# A nanobody against a NUDIX domain protein from Glycomyces

The surface that the nanobody covered on its target, a NUDIX domain-containing protein from Glycomyces, centred on a strand rich in phenylalanine. A short helix and its neighbouring loops offered acidic residues and histidines, while another part of the site presented a group of arginines.

Target sequence: MSASEPPRPRTPSDPSAQAPADAAPTGPGTAPPRHPRFDRIAVTGTAACALITDPGGRVLLVKPVSRDEWGFVGGWVDRGETPHEGCAREIKEEIGLDLQVGALLVLDWIPGGRVVADPLTFYVFDGGVVEHPDSIHLRENEIEDFGFFPPDRARERSGEFNRERVGLALEARRTGRTVYQPHRR

Starting nanobody: EVQLLESGGGEVQPGGSLRLSCAASGFTISNYYMSWYRQAPGKQREWVSVIRDDDSTFYAESVKGRFTISRDNAKNTLYLQMSSLRAEDTAVYYCVRLDVRDSDGEYRIYTYWGQGTLVTVKP

This is the structural model for those sequences.
């Protein structure tokens, strides 16, 4: 086979790697200290992703280089941004589109120890309809493929948590009612 | 055997023009979506433009109004006419065939890439 492919970038970023928490700025007049009560209250990691469909209602999934399962476009929400803002940033980074992030469709709560050590809050937003999928371009060091799948096939390609999210997100879009899903251990 | 051979790259002054060509063999370009991508040093690949099998064209925001994609079906050749070039247009430009498969109820795109041609816009 002699079809030419351009060289790929160096090793993709490890999607499971967490940047160490950076120290707050250390000068006078910086952000106020955290109140001590926050040492006892629950915190979660925050992720945001999008339900995106084509005009026929097929669901966009991407295939990360690091996993066998397909998933929604999305990722971790960075400090200093809302989950809405993080979702839009991940859409731009992963598939190259400037999509308007709409309503919250599913709020998933995942206990610690299932994905990472900390509990997670996953936001699934409405990413709308993509009219021209051929304008999608992937962040190839992180995402190796994409496709639009009928809902049943999207569920089959999805990992454990996304399987239910596909149906719940589509239902939430149809009804206009956000679904809260707390997972049990 | 599918081959895509880009040519026409080179050095150009800011504000200048350049036309890239992509000679295709092993398939008929009018039956496929054809696209240009580019990769600047130290950056990820970036979509530039696509021409569909119905000749409709679409462009990345960064190149709209300056670049024109076209093809000559008799020569089985894809073109990218670039004008008003800027330093940020410096990149390796790739010709890409998009094999759009919209069958079995799924939509998938498979890509076949050329080797690329370097465009350098001098400061």

All structures described here, and every gain, loss or lack of change in binding, were computed rather than measured. Residues are numbered sequentially along each chain, without an antibody numbering scheme.

In the starting model, the binder's CDR3 loop lay along the target strand and reached target R58, R153 and R157. CDR1 and CDR2 met target D134, and the framework lay against the target loop from H137 to N141. Each design was made from the current lead, the best sequence up to that point, and compared with it.

## CDR2 and CDR3 at the charged patches

The first design combined V50R and T57L in CDR2. Binder V50 had only grazed target D134, and T57 had no consistent partner. The variant was predicted to show stronger binding than the starting nanobody, and it became the current lead with both replacements.

The binder shifted, and its R50 lay against target D134, forming a salt bridge with the side chain and a hydrogen bond with the backbone. Binder Y37 exchanged packing against target H137 for a hydrogen bond. Since L57 found no lasting contact, the polar partner for D134 was the likelier cause, although this design alone could not separate the replacements.

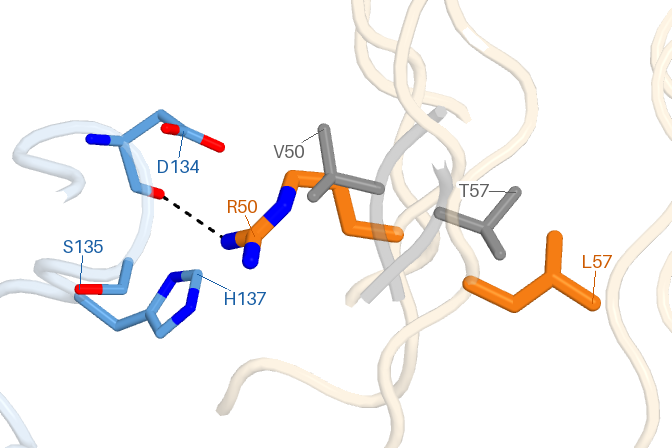
V50R and T57L near target D134, S135 and H137, with old side chains in gray, new ones in orange and target residues in blue. Here and below, any dashes link polar atoms that lie close in one sampled model; the text follows the consensus of the predictions, so the two can differ.

The next design paired R52L with R108E. Binder R52 had rested on target H132 and formed a salt bridge with D134. Binder R108 had packed against target W70 and F149 and paired with D145, close to the like charge of R157. With these replacements, the binder was expected to engage the target far less readily, and no reliable pose emerged. Both removed a positive charge facing an aspartate, and glutamate probably added repulsion, so either could have been responsible.

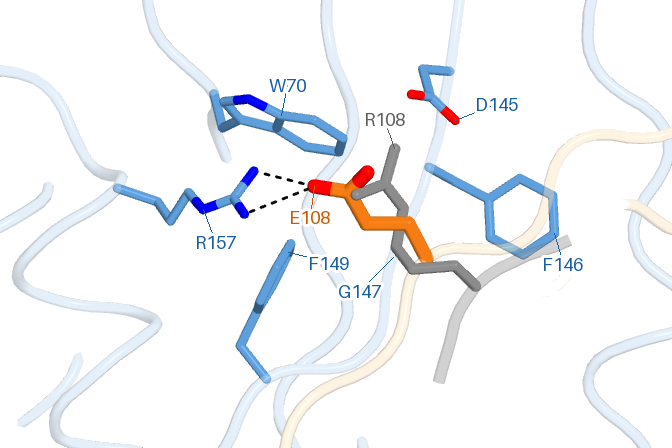
R108E with target W70, D145, F149 and R157.

R50V was then combined with D55G. Binder R50 had held target D134, whereas D55 had made no regular contact. This variant was modelled as binding less tightly than the current lead. The pose moved, V50 only brushed D134, and binder Q44 lost its hydrogen bond to target N141. Valine's inability to bond to the aspartate was a plausible cause, though the glycine might also have loosened CDR2.

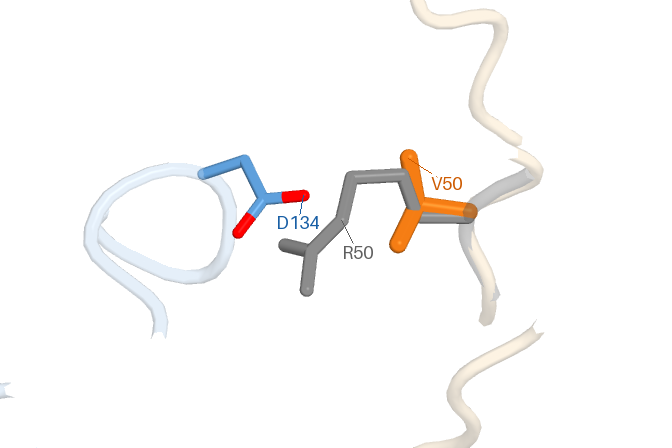
R50V beside target D134, with the old binder laid onto the new pose.

In CDR3, G105V was tried with E106Y. The backbone of binder G105 had hydrogen-bonded to target R58, while E106 had packed against target F149 and R153 and formed salt bridges with R153 and R157. In short, the prediction was much worse. The variant could not be placed with confidence. Removing a negative charge from among arginines probably hurt, but a branched valine in place of a flexible glycine might also have strained the loop.

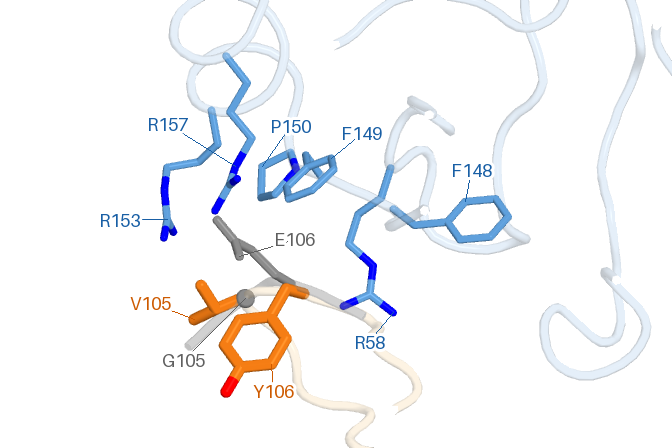
G105V and E106Y near target R58, F149, R153 and R157, with the variant laid onto the earlier design's pose.

R50V was next made alone, replacing the arginine that bonded to both the side chain and the backbone of target D134. It appeared to leave predicted affinity lower. Valine still packed against D134 but made no polar bonds, and binder Y37 lost its hydrogen bond to target H137. Packing alone therefore seemed insufficient at this position, and D55G was not needed to explain the earlier decline.

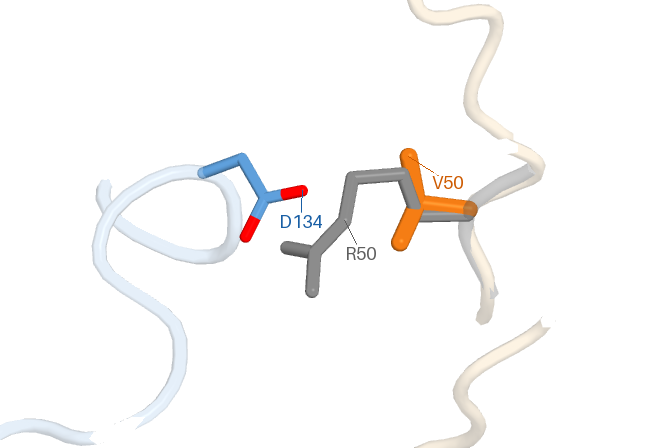
R50V and target D134, with the old binder superimposed on the new pose.

## CDR3 along the target strand, and its CDR2 neighbours

Another design joined V100I to G105Q. Binder V100 had no persistent contact, and G105 had bonded through its backbone to target R58. The variant was expected to show stronger binding than the current lead, and both replacements were carried forward.

Binder Q105 hydrogen-bonded to target R153, while the backbones of binder S103 and E106 took up R58. Hydrogen bonds from binder Y37, Q44 and D104 to target H137, N141 and R153, respectively, disappeared. Glutamine's amide suits an arginine partner and may have favored this arrangement, although I100, still without a steady contact, could have helped shape the loop.

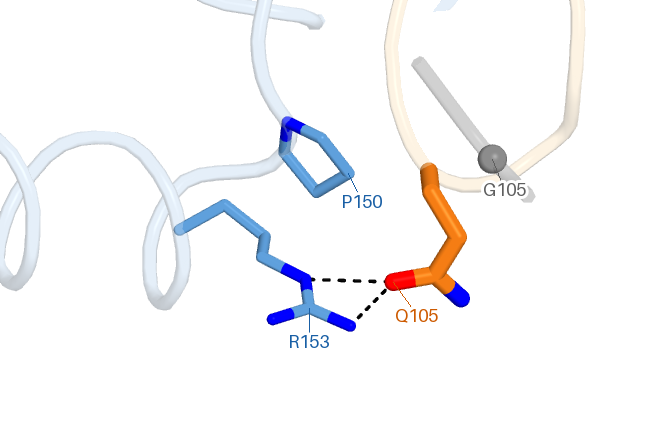
G105Q near target P150 and R153, with the old binder laid onto the new pose.

D102Q and Y107E followed together. Binder D102 had formed a salt bridge with target R58. Binder Y107 had lain against target P133 and F148, with a hydrogen bond between its backbone and that of F148. So altered, the binder was predicted to attach far less readily, and its position was uncertain. The loss could have come from neutralizing the aspartate, from putting a carboxylate against a nonpolar patch, or from both.

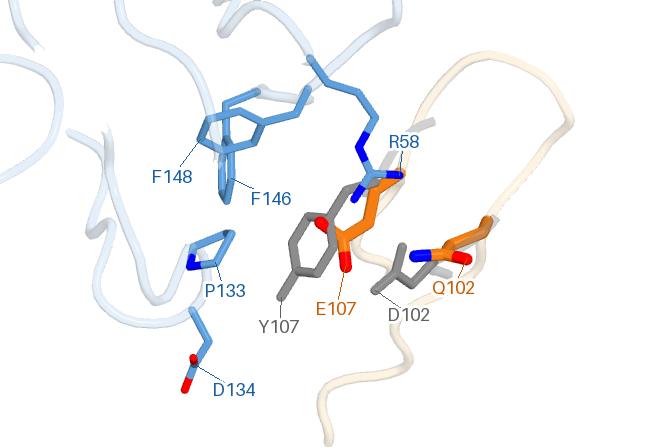
D102Q and Y107E near target R58, P133 and F148, with the variant laid onto the earlier design's pose.

R52L was then paired with D102N. Binder R52 and D102 had formed salt bridges with target D134 and R58, respectively. The variant was computed to bind far less tightly than the current lead, with no dependable pose. Asparagine has roughly the shape of aspartate but lacks its charge, and leucine is nonpolar, so lost charge pairing was a reasonable explanation. The share of each replacement remained unknown.

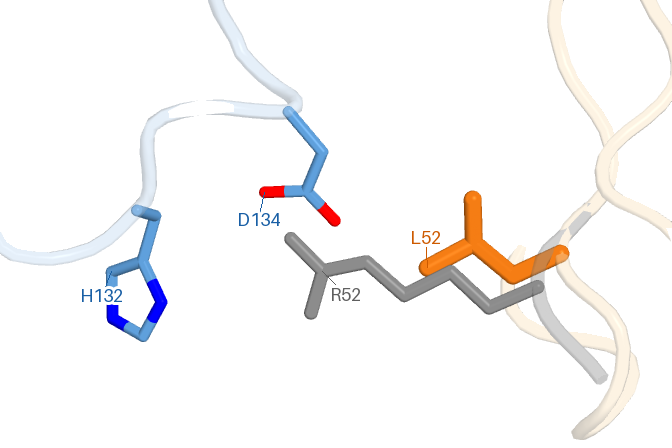
R52L beside target H132 and D134.

The single replacement R108W changed the binder residue that lay on target W70 and F149 and paired with D145. The predicted result, put briefly, was far worse. No trustworthy arrangement of the complex was obtained. Despite the aromatic neighbours, the site seemed to prefer arginine, whose flexible stem can lie against rings while its charged tip reaches an aspartate.

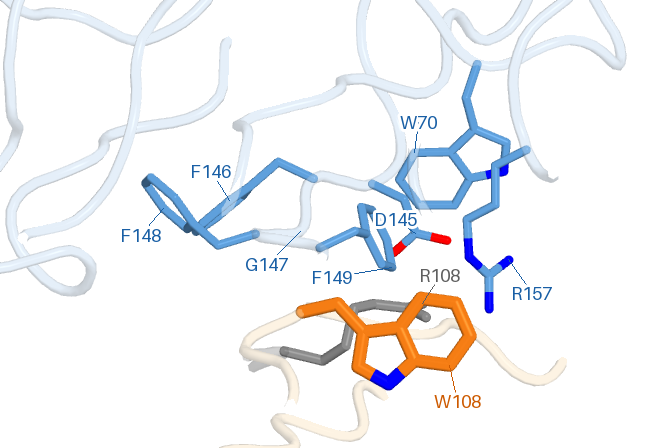
R108W among target W70, D145, F149 and R157.

T111Y replaced a binder threonine that had only brushed target A3. It appeared to leave computed affinity higher, and this design became the current lead. Y111 lightly touched target I136 and F146, and binder R50 gained a hydrogen bond to target H137. The larger ring may have helped seat the binder at this nonpolar edge, but such faint contacts explained the gain only in part.

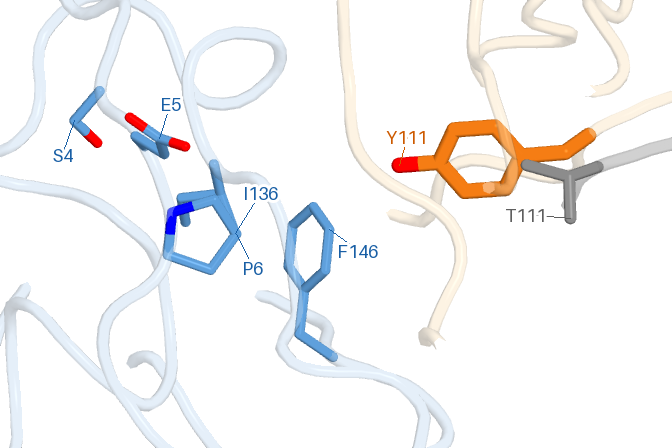
T111Y with target S4, E5, P6, I136 and F146.

## Around target D134, F146 and R58

R50V and Q105G together restored the starting residues at those positions. Binder R50 had bonded to target D134 and H137, and Q105 to target R153. The variant was predicted to show much weaker binding than the current lead.

V50 scarcely reached D134. In CDR3, binder G105 and D104 resumed their backbone bonds to target R58 and R153, while S103 and E106 lost theirs to R58. New hydrogen bonds from binder R52 to target H132, and from binder R108 to the backbone of target F146, apparently did not compensate.

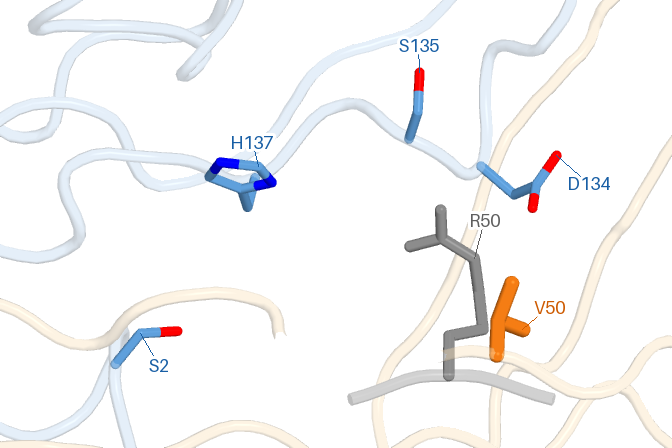
R50V near target D134, S135 and H137.

I109P changed a binder isoleucine that had rested against target D134 and F146. Carrying proline, the binder was modelled as engaging the target far less readily. P109 retained only F146, and binder R50 stopped packing against D134, although binder Y107 gained contact with F146 and a hydrogen bond to the D134 backbone. Proline's compact ring probably filled the space poorly and may have constrained the loop.

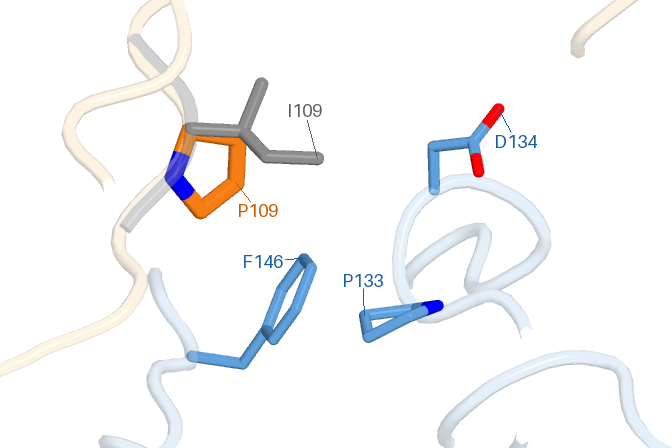
I109P with target P133, D134 and F146.

R50V was also made alone in this lead, where the arginine contacted target D134 and H137. The variant was expected to bind less tightly, and V50 kept no stable contact. The decline was smaller than when Q105G had accompanied it, which suggested that binder Q105 made a contribution of its own.

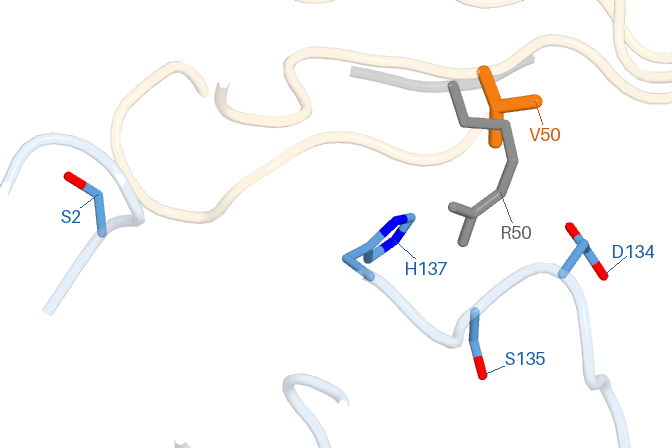
R50V with target S2, D134, S135 and H137.

D102Y replaced the binder aspartate that paired with target R58. Summed up, the prediction was much worse. Tyrosine found no lasting partner, the backbones of binder S103 and E106 released R58, and binder Q44 lost its bond to the backbone of target N141. Binder Y37 and R108 gained hydrogen bonds to target H137 and F146, respectively. The pattern suggested that D102 both paired with R58 and held it within reach of the loop backbone.

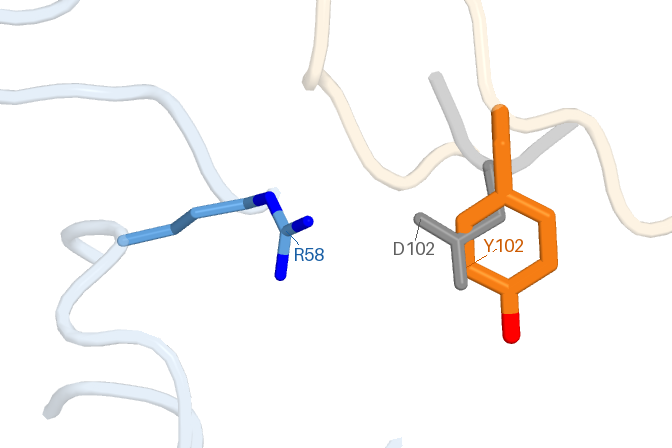
D102Y beside target R58.

R50H placed histidine where the binder's arginine had engaged target D134 and H137. It seemed to leave predicted affinity about where it was, and the current lead kept arginine. H50 packed against D134 and hydrogen-bonded to it, without the salt bridge or the bond to H137. Set beside the valine results, this implied that hydrogen bonding to D134 mattered more here than a full positive charge.

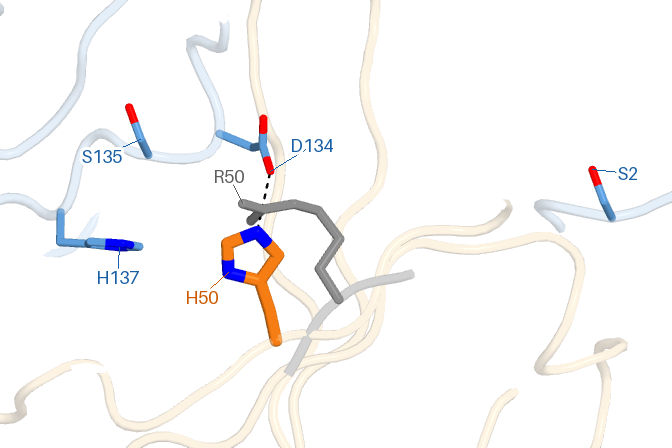
R50H near target D134, S135 and H137.

I109N was combined with Y111M. Binder I109 had packed against target D134 and F146, while Y111 had grazed target I136 and F146. The variant was computed to show far weaker binding than the current lead. N109 kept only F146, and M111 had no regular contact. Binder Y107 gained packing against F146, but binder Q44 and R50 lost their hydrogen bonds to target N141 and H137. As with proline, poorer filling at position 109 was a likely factor, though Y111M could have contributed.

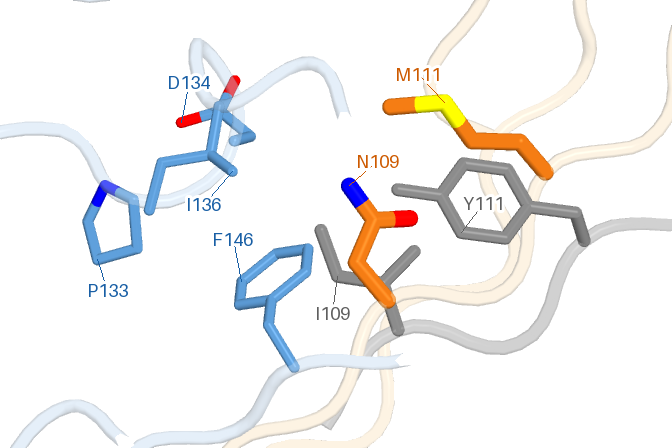
I109N and Y111M with target P133, D134, I136 and F146.

F58I was tried with R108Y. Binder F58 had no steady contact in the current lead, whereas R108 still lay against target W70 and F149 and paired with D145. With both replacements, the binder was predicted to attach far less readily.

In a shifted pose, I58 just reached target D134, and Y108 packed against and hydrogen-bonded to D145 without contacting the aromatic residues. The bonds from binder Q44 and R50 to target N141 and H137 were again lost. The earlier R108W result pointed to the missing arginine, although an effect of F58I could not be excluded.

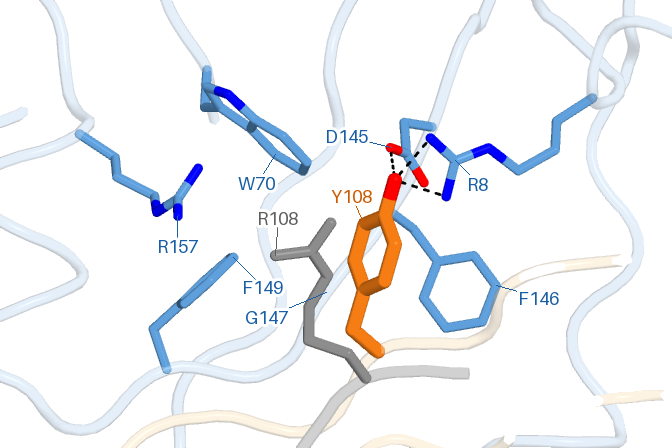
R108Y among target W70, D145, F149 and R157.

R52N shortened the binder side chain that had rested on target H132 and formed a salt bridge with D134. This variant was modelled as binding far less tightly than the current lead. N52 hardly reached D134, and the binder moved. Its I109 left D134, its Q44 and R50 lost their bonds to target N141 and H137, and its Y107 gained packing against target F146. Arginine's length and charge at position 52 probably helped hold the surrounding interface in place.

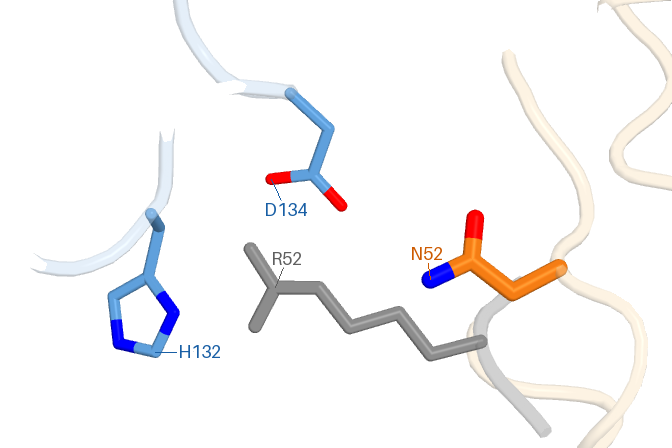
R52N beside target H132 and D134.

## The interface as a whole

The best design overall carried V50R, T57L, V100I, G105Q and T111Y. It was predicted to bind far better than the starting nanobody, and its interface was modelled with confidence.

Final nanobody: EVQLLESGGGEVQPGGSLRLSCAASGFTISNYYMSWYRQAPGKQREWVSRIRDDDSLFYAESVKGRFTISRDNAKNTLYLQMSSLRAEDTAVYYCVRLDIRDSDQEYRIYYYWGQGTLVTVKP

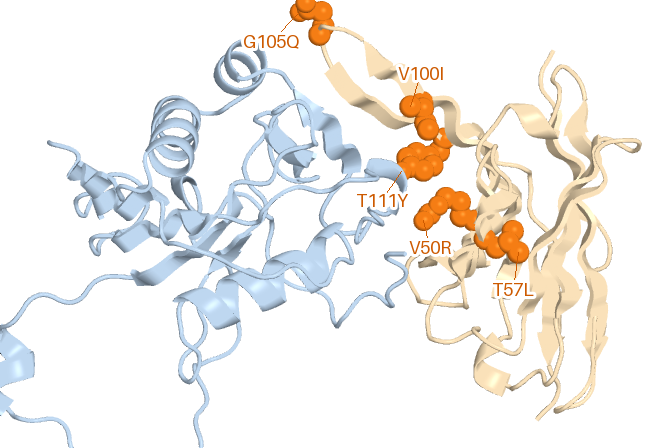
The whole final complex, with the target in pale blue, the binder in pale orange and the side chains that differ from the start as orange spheres.

The predictions favored a binder that surrounded target D134, with arginine at position 52, a hydrogen-bonding arginine or histidine at 50, and isoleucine at 109 spanning D134 and F146. Along the target strand, they favored arginine at binder position 108 for its combination of charge and packing, and tyrosine over threonine at 111. Facing target R58 and R153, they favored aspartate at binder position 102 and probably glutamine at 105.

An acidic residue at binder position 106 and an aromatic one at 107 also seemed worth keeping, although each was changed only alongside another replacement. Binder L57 and I100 had no demonstrated benefit of their own, and Y33, Q44, R45 and W47 made contacts but were never varied. The changes to avoid, according to the predictions, were valine at 50, proline and probably asparagine at 109, and the loss of charge at 52, 102 or 108.